# Editing a minibinder against a putative nitroreductase

The target is a putative NAD(P)H nitroreductase from Alphaproteobacteria.

Target sequence: MTDDTTPPPNRFPEPGDRLDGATPSAETLTLLARRRSTAARAMQEPGPDAAQLETLLRIAQRVPDHGKMTPWRFIVFRGEGRNHAGAIVSKVFAGANPDAAEDTLAEEAARFSRAPLVIGVVSSVLENHKIPEWEQILSAGAVCQNLLIAANAMGFAGQWLTEWYAYSPHVRDALGLRSGERIAGFVHIGSPGEPPVERLRPNADVTYWDK

Starting binder: MKFKLMEGMVEMIKHYRPDGVVPVLDDDDNEVDIKVDLETGEVEATKEEKEKLMKSLMKMGSDDLFDFD

The two are predicted to dock like this:
């Protein structure tokens, strides 16, 4: 896909600008109604270029946030950085599993390089703050979802993952997480390959207060 | 046999299975529950069950079970 629908970086609003928050968009409704994650293994090159990545991150952080806390941050894995992250995961796995098969270690090493881009969203809760931890965690979750939507709107596939290495103290330390930080998600982004198939979606559980 | 799960897997289980009970499929595709001691990481299981458990835990959070969309 070569159609670039990414807005120019200087189109983002400035403080004080009046914003039109209620313009109908059939294209947005269609995207939200039909998008679905694509497995990282099914993604292809190329990933977002530098300008597209900047746009992704700027869009992703436009989430409800109390007092400009931004209780999350990004780690971007790209190029050789993906291989370095994979090597950390494989090394931690091998240290805890001395009899691990070579092909198992290779699979662990490949985790961050299956997609051309991986964005780690780190939950950075500020403890004892007026804003409860629950709401800070929800904000980081919103960032992960905004990344998926923005990536799809640009024509990229996305998958939000959390796996054992996201919970490993050794891996977290090696990736530079501070005490109390957690991975909200690793969002894998790349050119689409085999499209995903729709799954069963349960009906919403809705309660009305219209009386 | 007795073995100990790596820290990352134990922490992940605390999140997804706080009772420490992890279902896996045996060779006949029957669901078998494996109990993990979440304080120590220790598991008592057969060699076959260990292999199935490790495969399941290596995919937890990425396969059909944990599709985030």

The structures and binding effects described here are all computed predictions, not measurements.

## 1. M58R

M58, in the binder's second helix, rests against the target's F93, T104 and E108, and its backbone hydrogen-bonds to R111. If we swap in M58R, does the binder hold on any differently?

Yes, it is predicted to hold on better, and M58R enters the baseline. Arginine keeps the F93, T104 and R111 contacts and adds salt bridges to the target's E107 and E108. Pairing with these acids probably outweighs the nearby positive charge of R111.

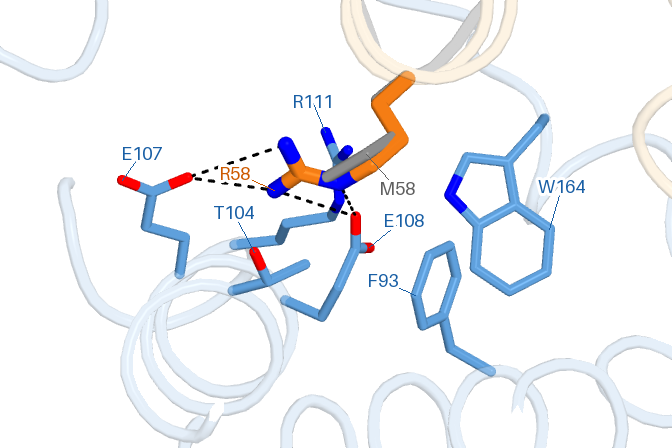
M58R, with the old side chain gray, the new one orange, and target residues including F93, E107, E108 and R111 blue. Each close-up shows one of several predicted models, with close polar atoms joined by dashes; only those that persist from model to model count as bonds in the text.

## 2. F68I

F68, in the binder's tail, only grazes the target's Q145 and W160. How does F68I look for binding?

Unremarkable: predicted binding is about the same, and the baseline stays. Isoleucine finds no lasting contact, which suggests that the ring contributes little at this stage.

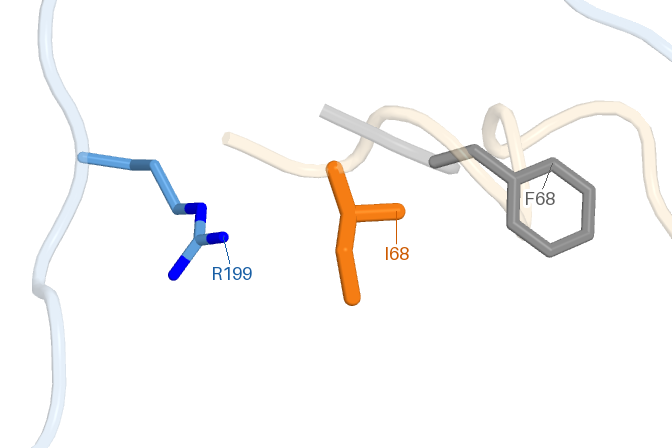
F68I near target R199, with the old binder laid onto the new pose.

## 3. M6L

M6, in a binder loop, nestles among the target's V92, F93, A96 and W164. Is binding worse or better with M6L?

Worse, by prediction, so M6 stays. The variant cannot be placed reliably on the target, leaving no contacts to interpret. Both side chains are hydrophobic, but branched leucine may fit this patch less well than long, flexible methionine.

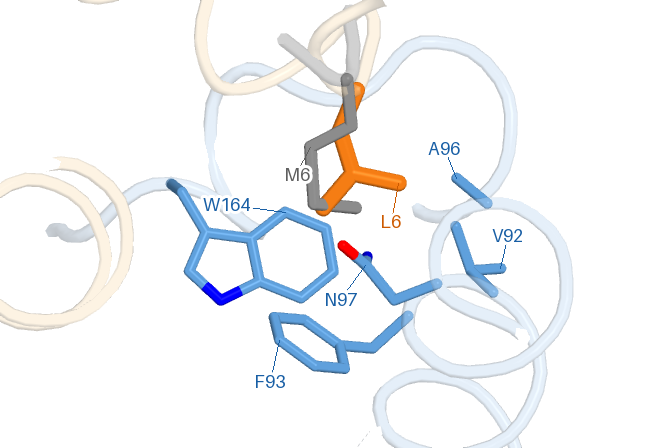
M6L beside target V92, F93, A96 and W164.

## 4. Y16K

Y16, in the binder's first helix, hydrogen-bonds to the target's T162. How does Y16K compare with the baseline?

It is predicted to outperform the baseline and is carried forward. Lysine hydrogen-bonds to both the backbone and side chain of T162 and lies against the target's Y167. Its flexible stem probably lets the amino group reach both oxygens while the carbons cover the ring.

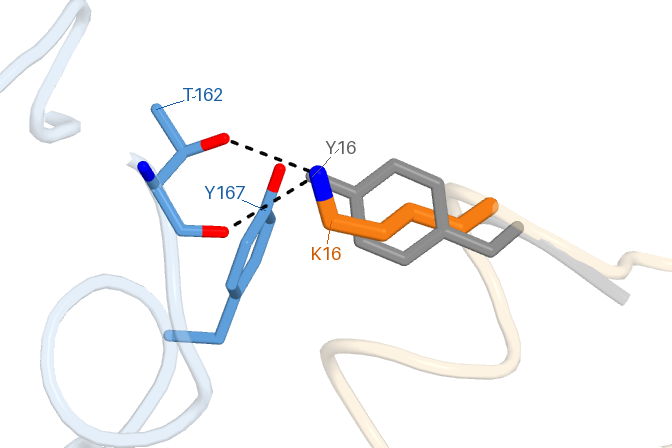
Y16K with target T162 and Y167.

## 5. S56A

S56, in the binder's second helix, has no stable contact with the target. After S56A, does predicted binding go down?

No, it stays about level, and the baseline keeps serine. Alanine makes no lasting contact either, so the hydroxyl seems unimportant to the interface.

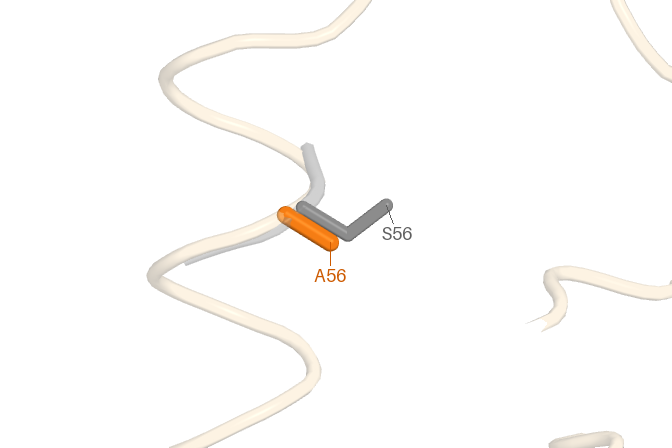
S56A, with no target residue close enough to draw.

## 6. G8W

G8, in the binder's first helix, lightly brushes the target's W164, Y167 and S168. Does G8W change the binder's hold?

Yes, it is predicted to lose much of its hold, and G8 stays. No dependable bound arrangement emerges. Glycine probably lets this helix approach the target closely, leaving no room for tryptophan's double ring.

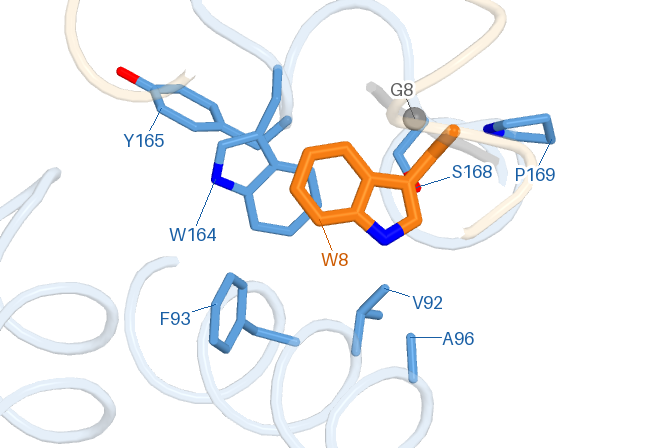
G8W laid onto the earlier design's pose, near target F93, W164, S168 and P169.

## 7. M12Y

M12, a turn further along that binder helix, sits against the target's E163, W164 and Y167. How does M12Y look for binding?

Very poor: predicted binding deteriorates sharply, and the edit is dropped. The variant's position on the target is uncertain. A plausible reading is that methionine bends to fit beside the target's aromatic rings, where a rigid tyrosine cannot.

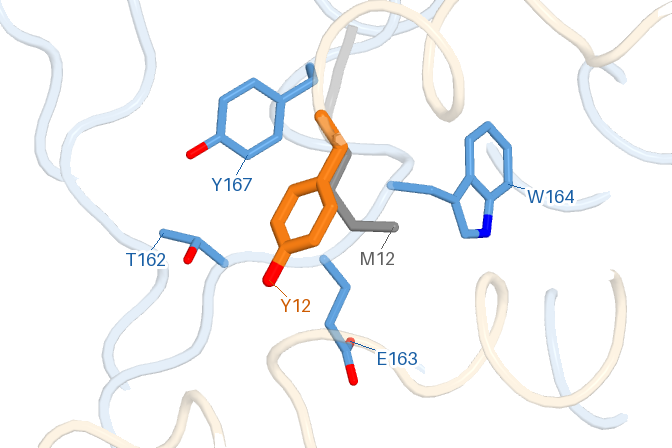
M12Y with target T162, E163, W164 and Y167.

## 8. M54W

M54, in the binder's second helix, leans on the target's F93. Is binding worse or better with M54W?

Worse in the prediction, so M54 remains. Tryptophan still meets F93, and the contacts do not explain the loss. Its extra bulk may simply be awkward to accommodate.

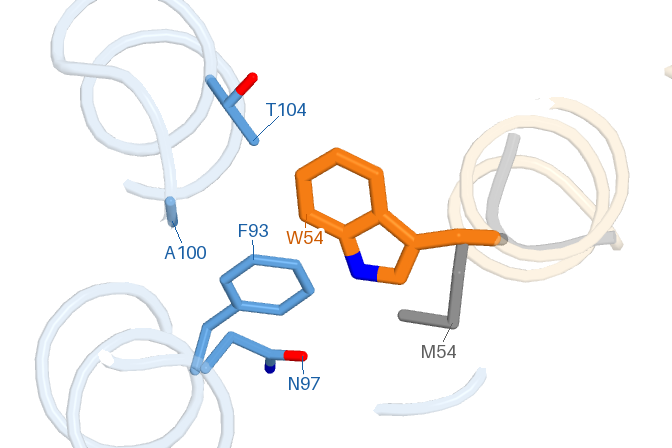
M54W beside target F93, N97, A100 and T104.

## 9. G61Y

G61, in the loop after the binder's second helix, skims the target's L161, T162 and E163. How does G61Y measure up to the baseline?

It is expected to fall far short, and glycine is retained. The modelling finds no convincing placement for the variant. Tyrosine may crowd the target's loop, or the binder may need a backbone bend that glycine adopts more easily.

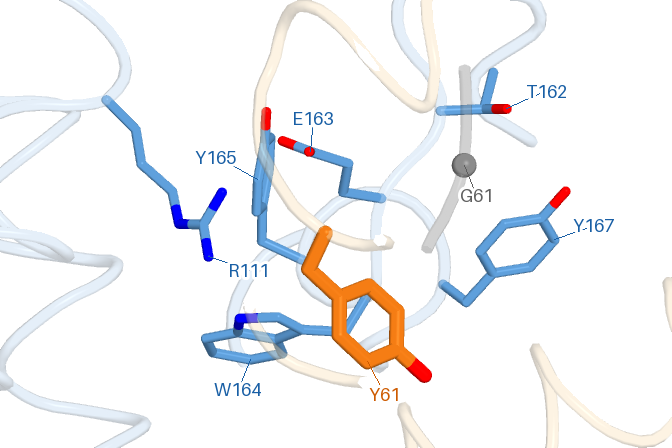
G61Y laid onto the earlier design's pose, near target R111, T162, E163 and W164.

## 10. M6S

In the current baseline, binder M6 touches the target's F93, A96 and W164. After M6S, does predicted binding go down?

Yes, steeply, and M6 stays. Serine manages only a faint contact with A96, probably being too short and polar to cover the patch. Together with M6L, this suggests that the site needs both hydrophobic surface and a suitable shape.

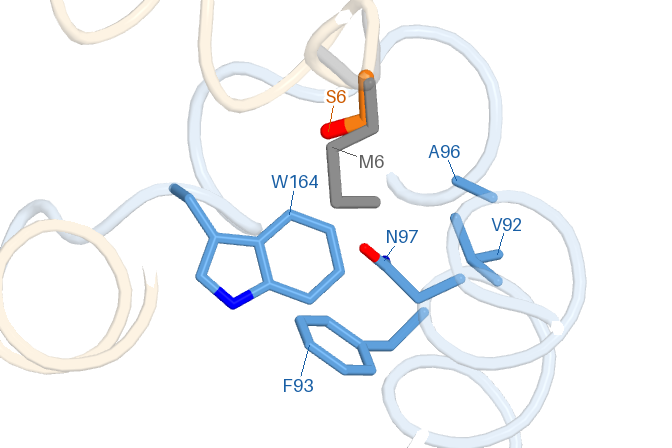
M6S with target V92, F93, A96 and W164.

## 11. R58P

Binder R58 lies against the target's F93 and T104, forms salt bridges with E107 and E108, and bonds through its backbone to R111. With R58P, does the binder hold on any differently?

Yes, its predicted hold is far weaker, so arginine stays. Only the backbone hydrogen bond to R111 survives. Proline lacks arginine's reach and charge, which likely explains the loss, and it may also strain the helix.

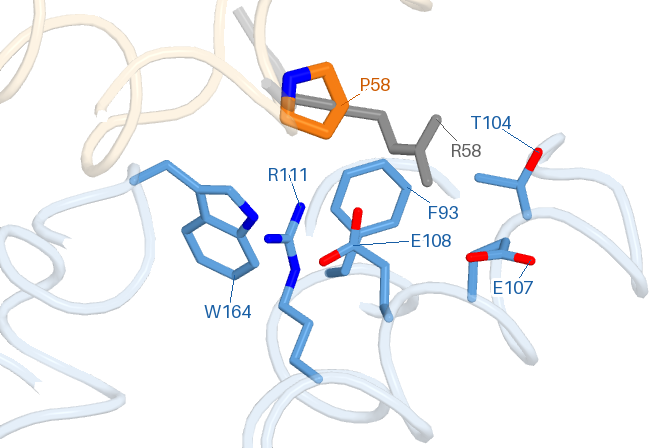
R58P with target F93, T104, E107, E108 and R111.

## 12. R58K

R58K keeps a positive charge where the binder's arginine meets the target's F93, T104, E107 and E108. How does this edit look for binding?

Very poor: computed binding falls a long way, and the baseline is unchanged. In this model lysine retains just the backbone bond to the target's R111, without the packing or salt bridges. A positive charge alone is apparently not enough.

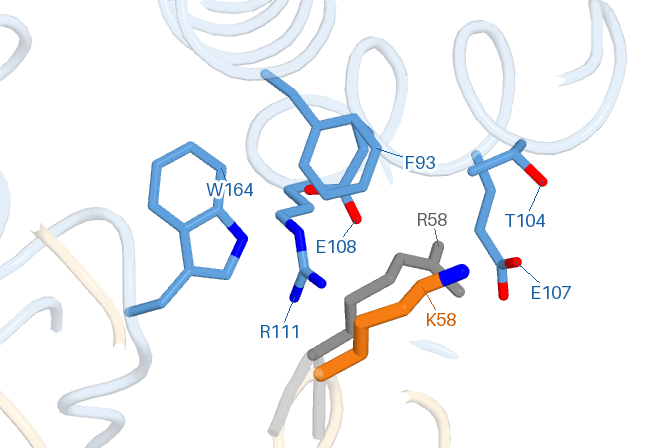
R58K with target F93, T104, E107, E108 and R111.

## 13. L65E

L65, in the binder's tail, makes no persistent contact with the target. Is binding worse or better with L65E?

Better, by prediction, and L65E joins M58R and Y16K in the baseline. Glutamate has no steady partner either, but the backbone of binder D69 gains a hydrogen bond to the target's R36. The benefit may be indirect, with a more acidic tail settling more readily beside the target's arginine-bearing loops.

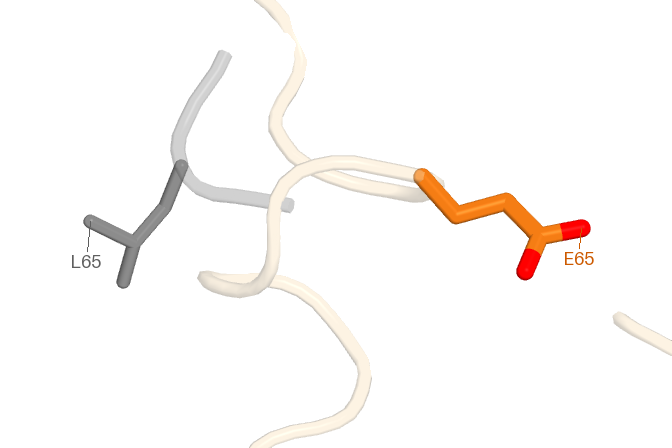
L65E, with the old binder laid onto the new pose and no target residue close enough to draw.

## 14. R58M

R58M restores the starting residue where the binder's arginine pairs with the target's E107 and E108. How does it compare with the baseline?

It is predicted to underperform, and R58 stays. Methionine touches the target's F93, T104 and E108 and keeps the backbone bond to R111, but forms no salt bridges. That supports the idea that arginine's advantage comes from adding charge pairing to packing.

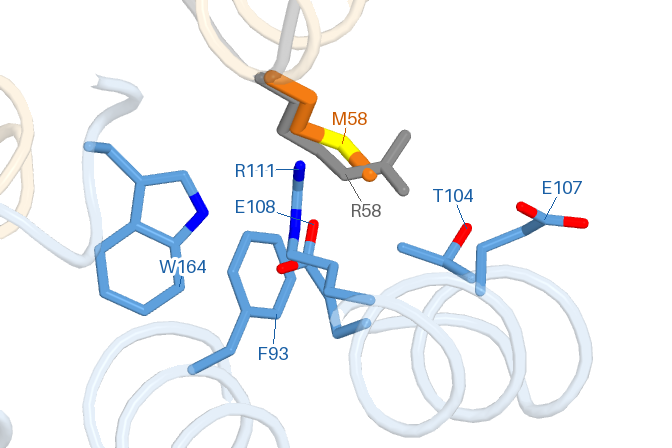
R58M with target F93, T104, E107, E108 and R111.

## 15. R17K

R17, in the loop after the binder's first helix, has no regular partner on the target. After R17K, does predicted binding go down?

No, it remains roughly level, and the edit is not kept. Lysine does not engage the target either, so the choice between these basic residues seems to matter little here.

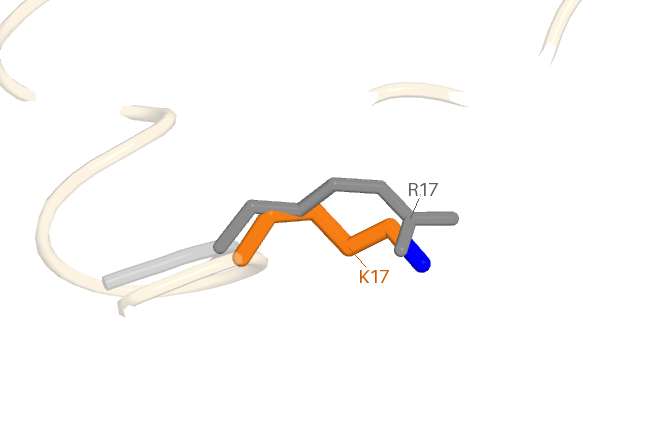
R17K, with no target residue near enough to show.

## 16. R58K with E65 present

Binder R58 still contacts the target's F93, T104, E107 and E108. If we swap in R58K now that the baseline carries L65E, does the hold change?

Yes, it is predicted to weaken, and arginine remains. This time lysine keeps the salt bridges, the F93 contact and the backbone bond to the target's R111, but misses T104. The fuller contacts may explain why the loss is milder than in trial 12. Both trials suggest that arginine's longer side chain and broad, flat tip span this site better.

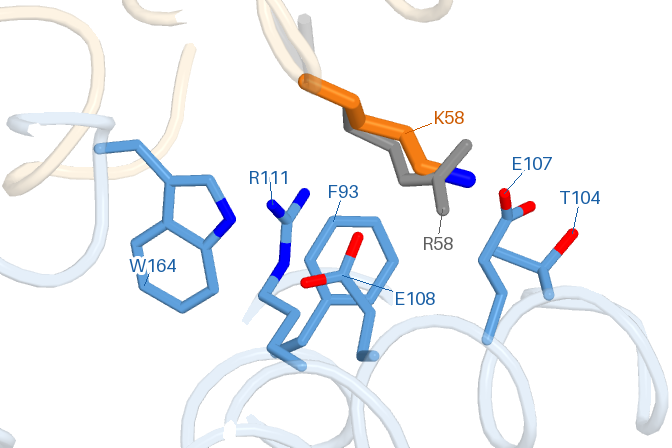
R58K in the binder carrying E65, with target F93, T104, E107 and E108.

## 17. L25I

L25, in the binder's second strand, makes no sustained contact with the target. How does L25I look for binding?

Unremarkable, with predicted binding essentially unchanged, so leucine stays. Isoleucine also remains out of steady contact, which probably explains why the change of shape matters so little.

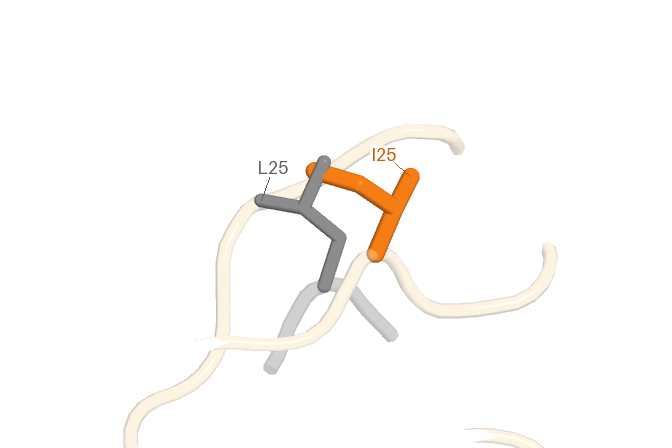
L25I, with no target residue within drawing range.

## 18. S62K

S62, in the loop after the binder's second helix, hydrogen-bonds to the target's E163. Is binding worse or better with S62K?

Worse, according to the prediction, and S62 stays. Although lysine could in principle pair with glutamate, it finds no stable partner, and binder D69 loses its backbone hydrogen bond to the target's R199. Lysine may be too long to replace serine's close bond, and may unsettle the tail as well.

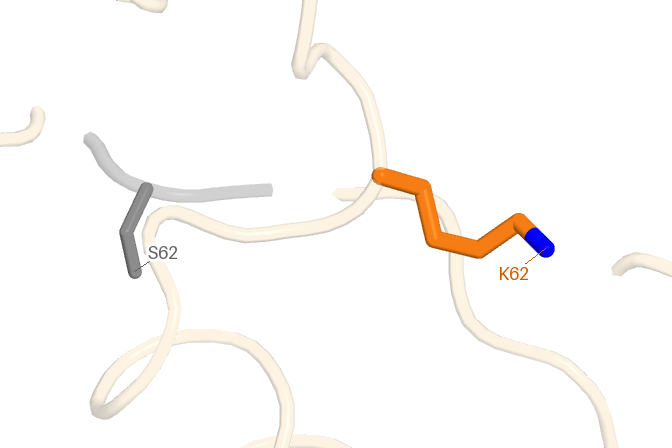
S62K, with the old binder laid onto the new pose and no target residue close enough to draw.

## What this target wants from a binder

The best design carries M58R, Y16K and L65E. It is predicted to bind far better than the start, and its interface is modelled with confidence.

Final binder: MKFKLMEGMVEMIKHKRPDGVVPVLDDDDNEVDIKVDLETGEVEATKEEKEKLMKSLRKMGSDDEFDFD

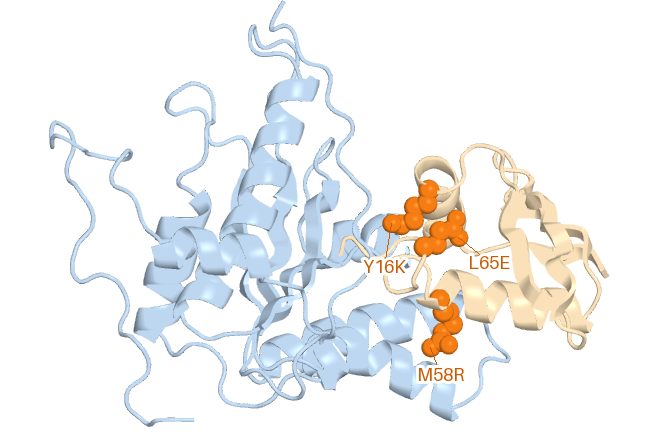
The final complex, with the target pale blue, the binder pale orange and the side chains that differ from the start as orange spheres.

The predictions favor flexible hydrophobic side chains over the target's F93, W164 and Y167, supplied by binder M6, M9, M12 and M54. Leucine or serine at 6, tyrosine at 12 and tryptophan at 54 all weaken predicted binding, while position 9 is untested.

Around that core, they favor polar side chains of suitable reach. Arginine at binder position 58 combines packing with salt bridges to the target's E107 and E108, and methionine, lysine and proline all fall short of it. Lysine at binder position 16 suits the target's T162 and Y167, whereas at 62 serine suits the target's E163 better than lysine does. Glutamate is favored over leucine at 65, perhaps because it helps the binder's tail lie where D69 meets the target's R36, S37 and R199.

The predictions argue strongly against large aromatic residues in place of binder G8 and G61, where the two chains come close. The modest edits tried at binder positions 17, 25, 56 and 68 make little predicted difference, although F68 does rest against the target's W160 and T162 in the final model.